# Reading mutations in a minibinder for a lysophospholipase L1-like esterase

The target is a lysophospholipase L1-like esterase from Cytophagales.

Target sequence: MKLYQIAVLFCMLACGGSQSPGPSASAGPETPDERSKPHYLALGDSYTIGQSVAPDERWPVILADELKKAGKPIATPQIIARTGWTTRNLLDALEQSPAEGTFDLVSLLIGVNNQYQGRNKEEYRVEFRQLLQKSIAYAGDDAGNVFVLSIPDWGVTAMGEGNRDHIAAEIDSFNAIGKDECDKLKVVFIDITGISRTALNDPSMIAGDQLHFSGKMYRLWVNEALSRVKQLF

Starting binder sequence: HDPTADELRTMIVNTRRALERGSAFPQSPEQGEESLEDEPTAEELSPENREFVRSRGEQMLRVLRAMLAKRLAEQ

In silico complex, binder last:
């Protein structure tokens, strides 16, 4: 059993590849109305593809809906993310199959799997900076159109039991690196890690797999991000 | 939302296989067995990280087995 640079979705016989379990009509040809809206590219891992939640509960989709309500309509997000991806996996995926064109808004949320695997922190710094640079390029070379969400603390889930302090400290350490790189490149960094920790005593914030967050938690992340993101495009 | 008994059985099998290989990743039914070829093996992780990943895989098995038992009792 091996994972190539193609994401985990390849193995899902029931899923039919990256198109079937992902966004619905947004993967097909755009309607004239969608072409006229600003475009959003969301890069990440399970937290971005929305492992164990419905497609309309993915935080980039929730964000697009809330931006529309706030008078900033945006097209259905294009999502490049897979469960289990590290910074290296996302880099490889973008190099092998880059998104076409440029976008008016780009988000990046990546690093929990780097922490889970105990990857070297300076390796994360280098690869995260490379992803920020790719994100800026996707945003038409405008760092002002890019934002990052901090890595949520999965240690508050049942999977973190017995190791919560260690996981929390490691997540804070990876997030300090991500913040530092964002500051250097003038990319907005939005801290949702504290919000993720509110799930510790609230089962409604955890998805059915007892590891990933629920759509309710994703909405809290969007609520935190919305006022700042409205200013980025 | 909530995994079915069959999905839980698949997740348990995949998690056991990951533990046996020393893989860094627990498995879900959406991923399948073949999708994990790019995952690092235990030999690519430090001794401390191998133990951490192993302990989390065992915790995942405990959680999944409890969920399966609950789901079967609801039938």
């Amino acid at each position: 059993m091996k994972l190539y640079q193609i994401a985990v979705l390849f193995c899902m016989l029931a899923c039919g590849g990256s198109q079937s379990p992902g966004p619905s009509a947004s993967a097909g040809p755009e309607t004239p109305d969608e072409r006229s809206k600003p475009h959003y590219l969301a890069l990440g891992d399970s937290y971005t593809i929305g492992q164990s939640v419905a497609p309309d509960e993915r935080w980039p989709v929730i964000l697009a809906d809330e931006l529309k309500k706030a008078g900033k309509p945006i097209a259905t997000p294009q999502i490049i993310a897979r469960t289990g991806w590290t910074t290296r996996n996302l880099l490889d995926a973008l190099e092998q199959s880059p998104a076409e064109g440029t976008f008016d808004l780009v988000s990046l949320l990546i690093g929990v799997n780097n922490q889970y695997q105990g990857r070297n922190k300076e390796e994360y710094r280098v690869e995260f900076r490379q992803l920020l640079q790719k994100s800026i390029a996707y945003a038409g070379d405008d760092a002002g159109n890019v934002f990052v969400l901090s890595i949520p603390d999965w240690g508050v889930t049942a999977m973190g039991e017995g190791n919560r302090d260690h996981i929390a400290a490691e997540i804070d350490s990876f997030n300090a690196i991500g913040k530092d790189e964002c500051d250097k490149l003038k990319v907005v960094f939005i801290d949702i890690t504290g919000i993720s920790r509110t799930a510790l005593n609230d089962p409604s914030m955890i998805a059915g797999d007892q590891l990933h967050f629920s759509g309710k938690m994703y909405r809290l992340w969007v609520n935190e991000a919305l006022s700042r993101v409205k200013q980025l495009f | 939302h909530d995994p079915t008994a069959d999905e839980l059985r698949t997740m348990i099998v995949n998690t056991r296989r990951a533990l046996e290989r020393g893989s860094a990743f627990p498995q879900s039914p959406e991923q399948g067995e073949e999708s994990l070829e790019d995952e690092p093996t235990a030999e690519e992780l430090s001794p401390e990280n191998r133990e951490f990943v192993r302990s989390r895989g065992e915790q995942m098995l405990r959680v999944l087995r409890a969920m399966l038992a609950k789901r079967l009792a609801e039938q």

Every structure here is a computed model, and every outcome is a prediction rather than a measurement.

## 1. L45A

Q: The binder's loop residue L45 only grazes target Q117. What does shortening it with L45A do?

A: The variant is predicted to bind far worse, and the start remains the running best. No reliable bound arrangement emerges. So faint a contact cannot explain this, though leucine may support the binder's own fold.

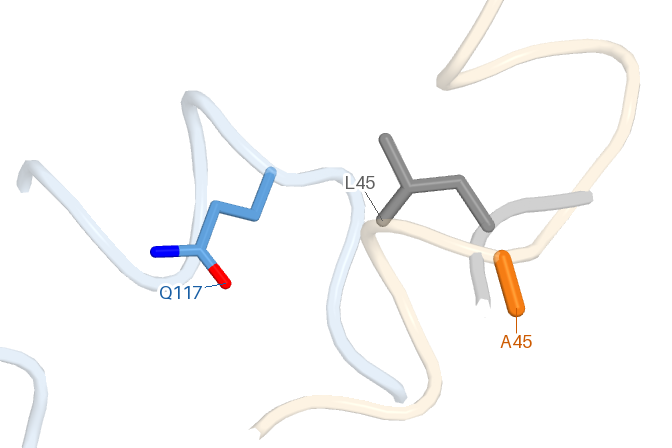
L45A overlaid on the earlier pose near target Q117, with the old side chain gray, the new one orange and target residues blue. These views use one predicted model apiece and draw its polar contacts as dashes; the text goes by what most predictions agree on, which may be fewer bonds.

## 2. R17W

Q: R17, in the binder's first helix, has no consistent contact with the target. How does R17W fare?

A: It is far inferior by the score and is dropped. The binder can no longer be placed with confidence. Contacts offer no explanation, but a bulky aromatic ring in place of a flexible, charged side chain might disturb the fold.

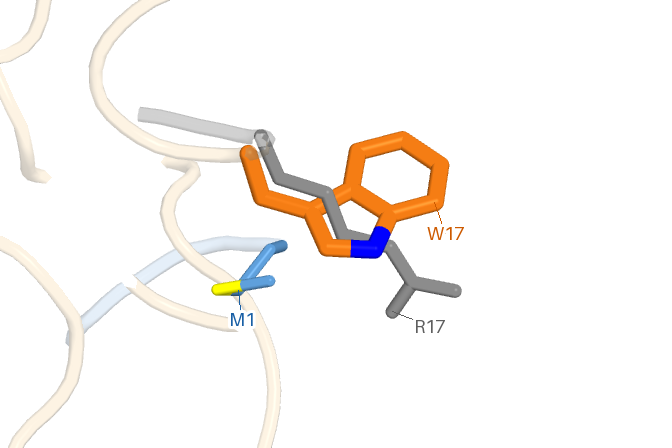
R17W overlaid on the earlier pose, with target M1.

## 3. F52I

Q: F52, in the binder's third helix, rests against target Y116, W154, N163, H166 and I167. What happens when F52I removes its ring?

A: Predicted binding is about the same, so the running best stands. The binder shifts, leaving I52 just brushing target Y116, Q117 and G118. Binder S28 gains a hydrogen bond to target Q51, while binder Q59 loses its bond to the target's A158 backbone. The gains and losses may offset each other.

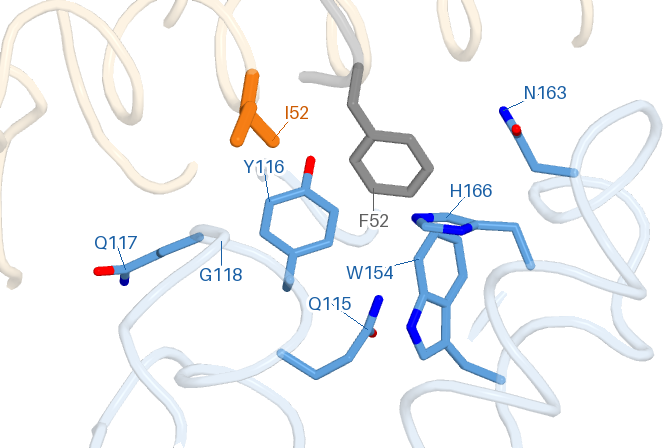
F52I with target Y116, Q117, G118, W154, N163 and H166.

## 4. H1V

Q: H1, at the binder's amino terminus, lightly touches target S52 and G208. What comes of H1V?

A: This variant is predicted to bind far better and becomes the running best. V1 forms a backbone-to-backbone hydrogen bond with target S52. The pose changes, bringing binder P3 against target D209, while binder Q27 hydrogen-bonds to target N113 and leans on target Y116. A smaller side chain probably lets the terminus settle against the target loop.

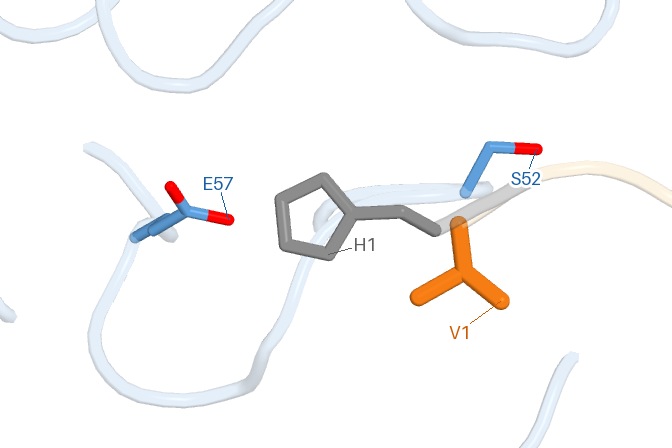
H1V with target S52 and E57.

## 5. R56L

Q: R56, in the binder's third helix, lies against target Y116 and W154 and hydrogen-bonds to the Y116 backbone. How does R56L compare?

A: It is predicted to destabilize the complex and is not kept. Leucine still meets both aromatic residues, but its side chain cannot hydrogen-bond. The binder moves: its E48 gains a hydrogen bond and packing with target H166, but its Q27 loses hold of target N113, Y116 and L211. Arginine may be steadying the pose in this design.

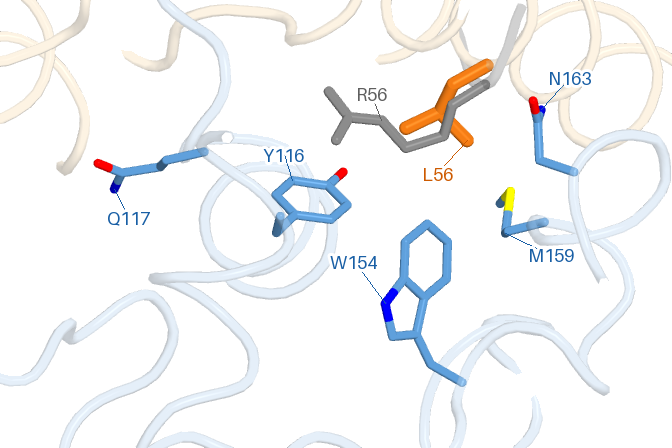
R56L with target Y116, Q117, W154, M159 and N163.

## 6. F25P

Q: The binder's loop residue F25 makes only glancing contact with target Y116. What is the effect of F25P?

A: The variant is superior by the score, so F25P joins H1V in the running best. P25 nestles against target Y116 and hydrogen-bonds to it through the binder backbone. Binder E48 and M60 gain packing with target H166 and Y116, respectively, while binder P40 leaves target Q117. Proline restricts the backbone, which may hold the loop in a shape that suits the tyrosine.

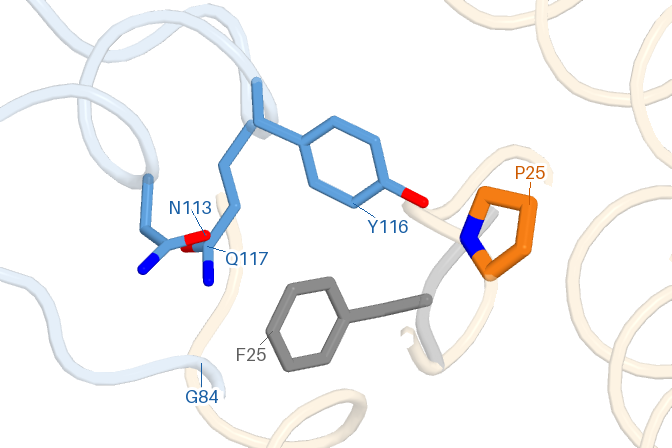
F25P with target G84, N113, Y116 and Q117.

## 7. V1N

Q: Binder V1 sits against target S52, and their backbones share a hydrogen bond. What does the polar replacement V1N do?

A: The score is essentially level, and V1 stays. Asparagine gives up the packing but keeps the hydrogen bond. This suggests that the backbone contact matters more than hydrophobicity, and that either side chain, being smaller than histidine, allows it.

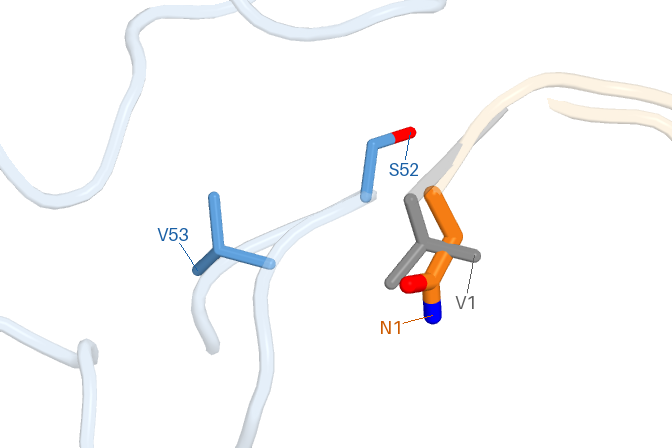
V1N with target S52 and V53.

## 8. F52Q

Q: Binder F52 still covers target Y116, W154, N163, H166 and I167. How does F52Q turn out?

A: It is predicted to bind about equally well, and F52 is retained. Q52 touches and hydrogen-bonds to target H166, and binder R56 gains a bond to the target's Q115 backbone. Binder V1, E48 and M60 each lose some packing. The new polar contacts may compensate for the missing ring.

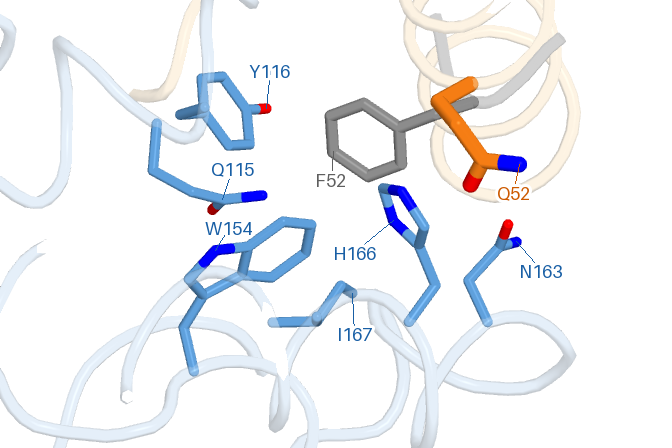
F52Q with target Q115, Y116, W154, N163, H166 and I167.

## 9. N49K

Q: N49, in the binder's third helix, contacts target G118 and hydrogen-bonds to target H166. What follows from N49K?

A: Predicted binding is worse, so N49 stays. Lysine remains against target G118 and bonds to its backbone instead of to H166. Binder E39 gains a hydrogen bond to target Q117, but binder F52 loses contact with target Y116. A long, positive side chain may fit poorly here, close to target R119.

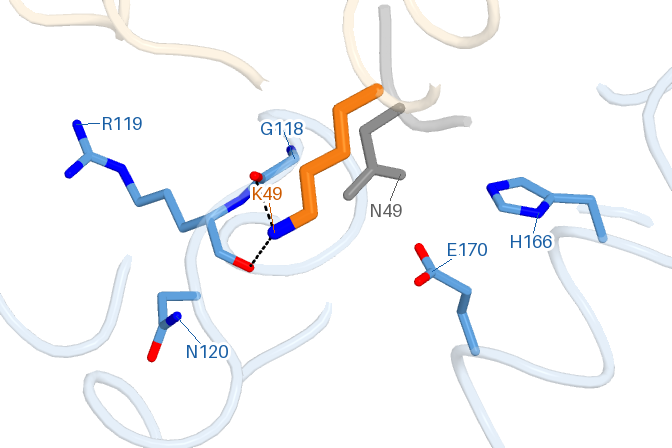
N49K with target G118, R119, N120, H166 and E170.

## 10. R56L

Q: In the running best, which now carries F25P, binder R56 still touches target Y116 and W154 and bonds to the Y116 backbone. What does R56L do here?

A: This time it is predicted to stabilize the complex, and it enters the running best. L56 keeps both aromatic contacts, and the only loss elsewhere is between binder M60 and target Y116. This variant differs from variant 5 only by F25P. Plausibly, proline secures the loop carrying binder Q27, making arginine's hydrogen bond dispensable and a nonpolar side chain the better match for the rings.

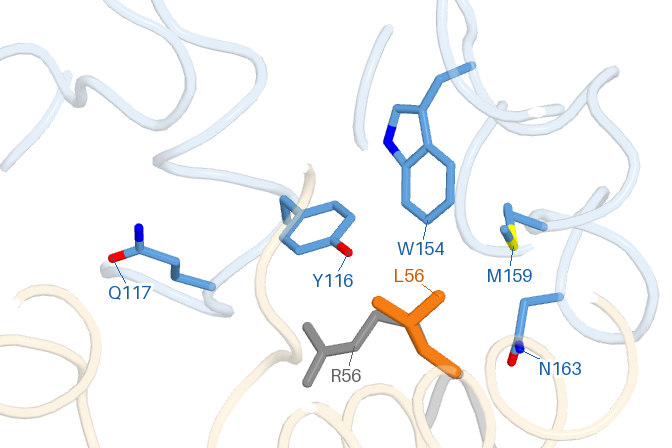
R56L beside target Y116, Q117, W154, M159 and N163.

## 11. V63L

Q: V63, farther along the binder's third helix, meets target A158, M159 and Q210. What does enlarging it with V63L bring?

A: Predicted stability hardly changes, and the mutation is left out. L63 keeps target A158 and M159 but loses Q210. Binder V1 picks up target V53, while binder Q59 loses its packing with target E161. Either aliphatic side chain seems adequate for this patch.

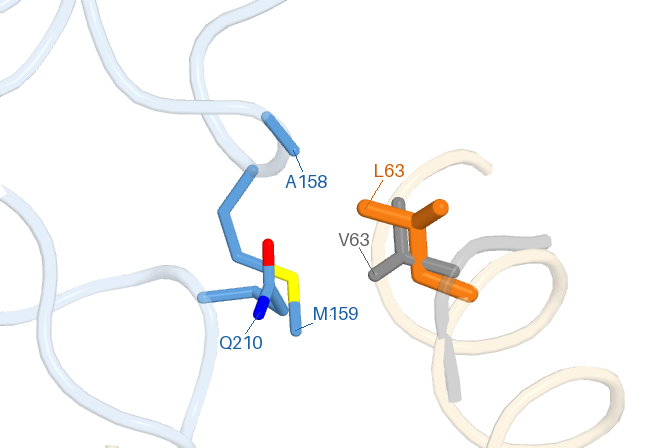
V63L with target A158, M159 and Q210.

## 12. P3N

Q: The binder's loop residue P3 skims target G208 and D209. How does P3N rank?

A: It is about even by the score, so P3 remains. N3 makes only faint contact with target D209, suggesting that neither side chain contributes much.

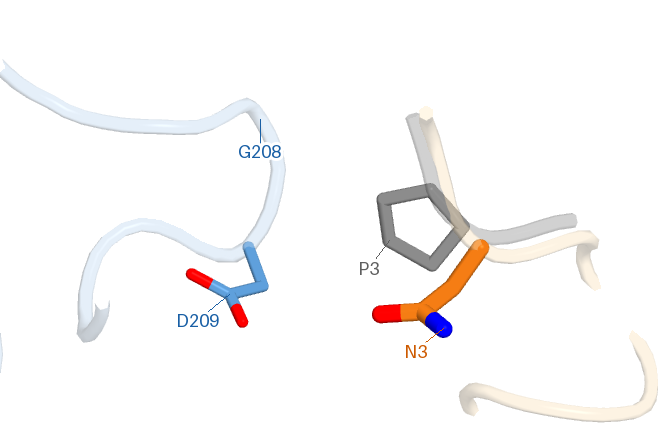
P3N with target G208 and D209.

## 13. P40I

Q: P40, in a binder loop, lies against target R119. What happens with P40I?

A: The variant is predicted to bind much as before and is not carried forward. I40 reaches target Q117 as well as R119, but binder E39 loses its own packing with that glutamine. One contact appears simply to replace another.

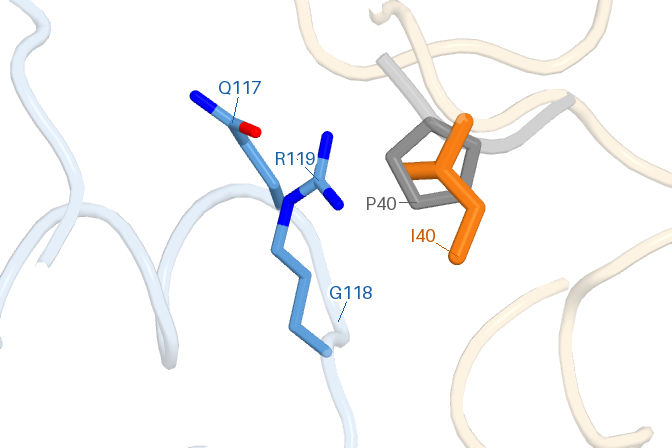
P40I with target Q117, G118 and R119.

## 14. P25I

Q: Binder P25 engages target Y116 through packing and a backbone hydrogen bond. What is the result of P25I?

A: It is predicted to destabilize the complex greatly, and P25 is kept. The binder is repositioned, with I25 against target Q5, I6 and Q117, and binder Q31 against target M12. Binder V1 and A24 lose their packing with target S52 and Q117, respectively, and binder Q27 loses its bond to target N113. Since phenylalanine and isoleucine both trail proline, backbone shape probably matters more here than hydrophobic bulk.

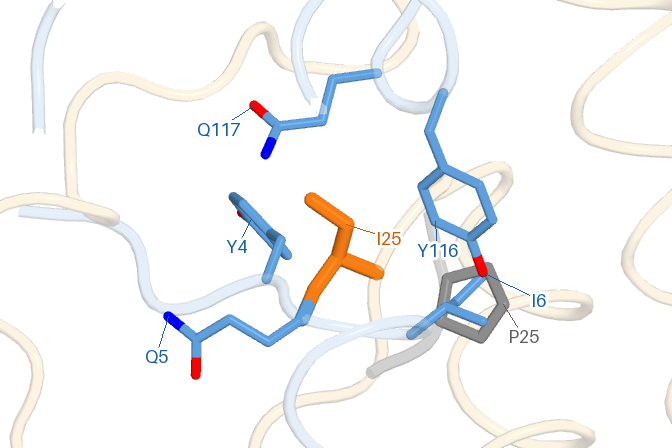
P25I with target Y4, Q5, I6, Y116 and Q117.

## 15. Q59N

Q: Q59, in the binder's third helix, bonds to the target's A158 backbone and touches target M159 and E161. What does shortening it with Q59N do?

A: The score is comparable, and the running best is unchanged. N59 hydrogen-bonds to the backbones of target A158, M159 and E161, and binder R62 gains a salt bridge with target E161. However, N59 lacks the packing with target M159, and binder V63 parts from target Q210. Lost packing and the cost of stripping water from polar groups may cancel the added bonds.

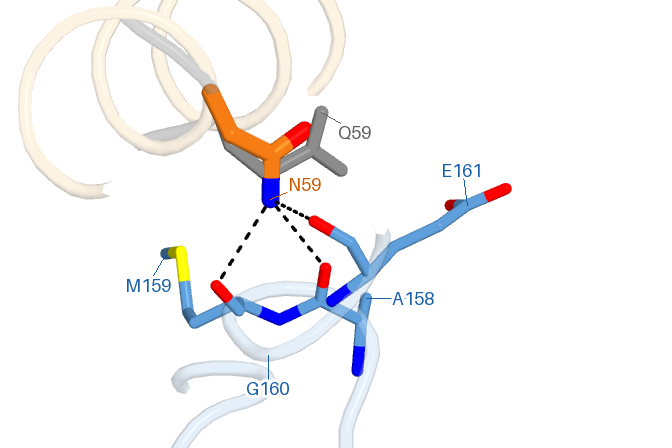
Q59N with target A158, M159, G160 and E161.

## The resulting design

The best design overall carries H1V, F25P and R56L. It is predicted to bind far better than the start, and its interface is modelled with confidence.

Final binder sequence: VDPTADELRTMIVNTRRALERGSAPPQSPEQGEESLEDEPTAEELSPENREFVRSLGEQMLRVLRAMLAKRLAEQ

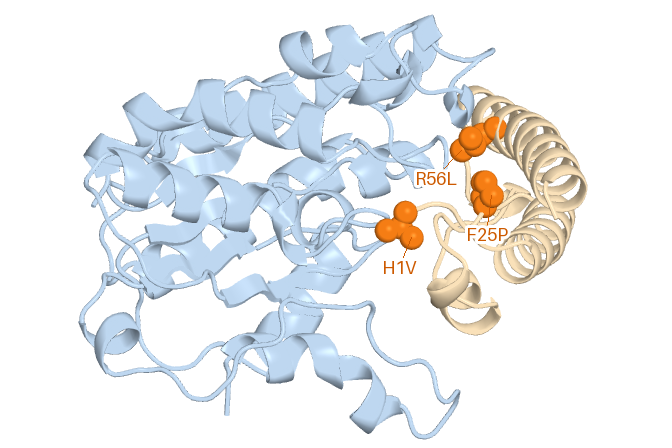
The final complex, with the target pale blue, the binder pale orange and the side chains that differ from the start as orange spheres.

## What this target wants from a binder

The predictions favor a binder that surrounds target Y116. Binder A24, P25 and Q27 approach it from a loop, with Q27 also hydrogen-bonding to target N113 and H212. From the third helix, binder F52 and L56 meet both target Y116 and W154. Farther along, binder Q59, M60, V63 and L64 gather around target M159, and binder M67 reaches target D209 and Q210.

On the binder, the favored choices are a modestly sized residue at position 1, such as valine or asparagine, whose backbone can pair with target S52, and proline at position 25. Leucine is favored at position 56 once that proline is present, whereas arginine does better alongside F25. Positions 3, 40, 52, 59 and 63 tolerate the replacements tried, without a clear gain.

The predictions argue against isoleucine at binder position 25 and lysine at position 49, where the shorter, neutral asparagine does better. They also strongly disfavor L45A and R17W, so a residue with little or no target contact should not be assumed free to change.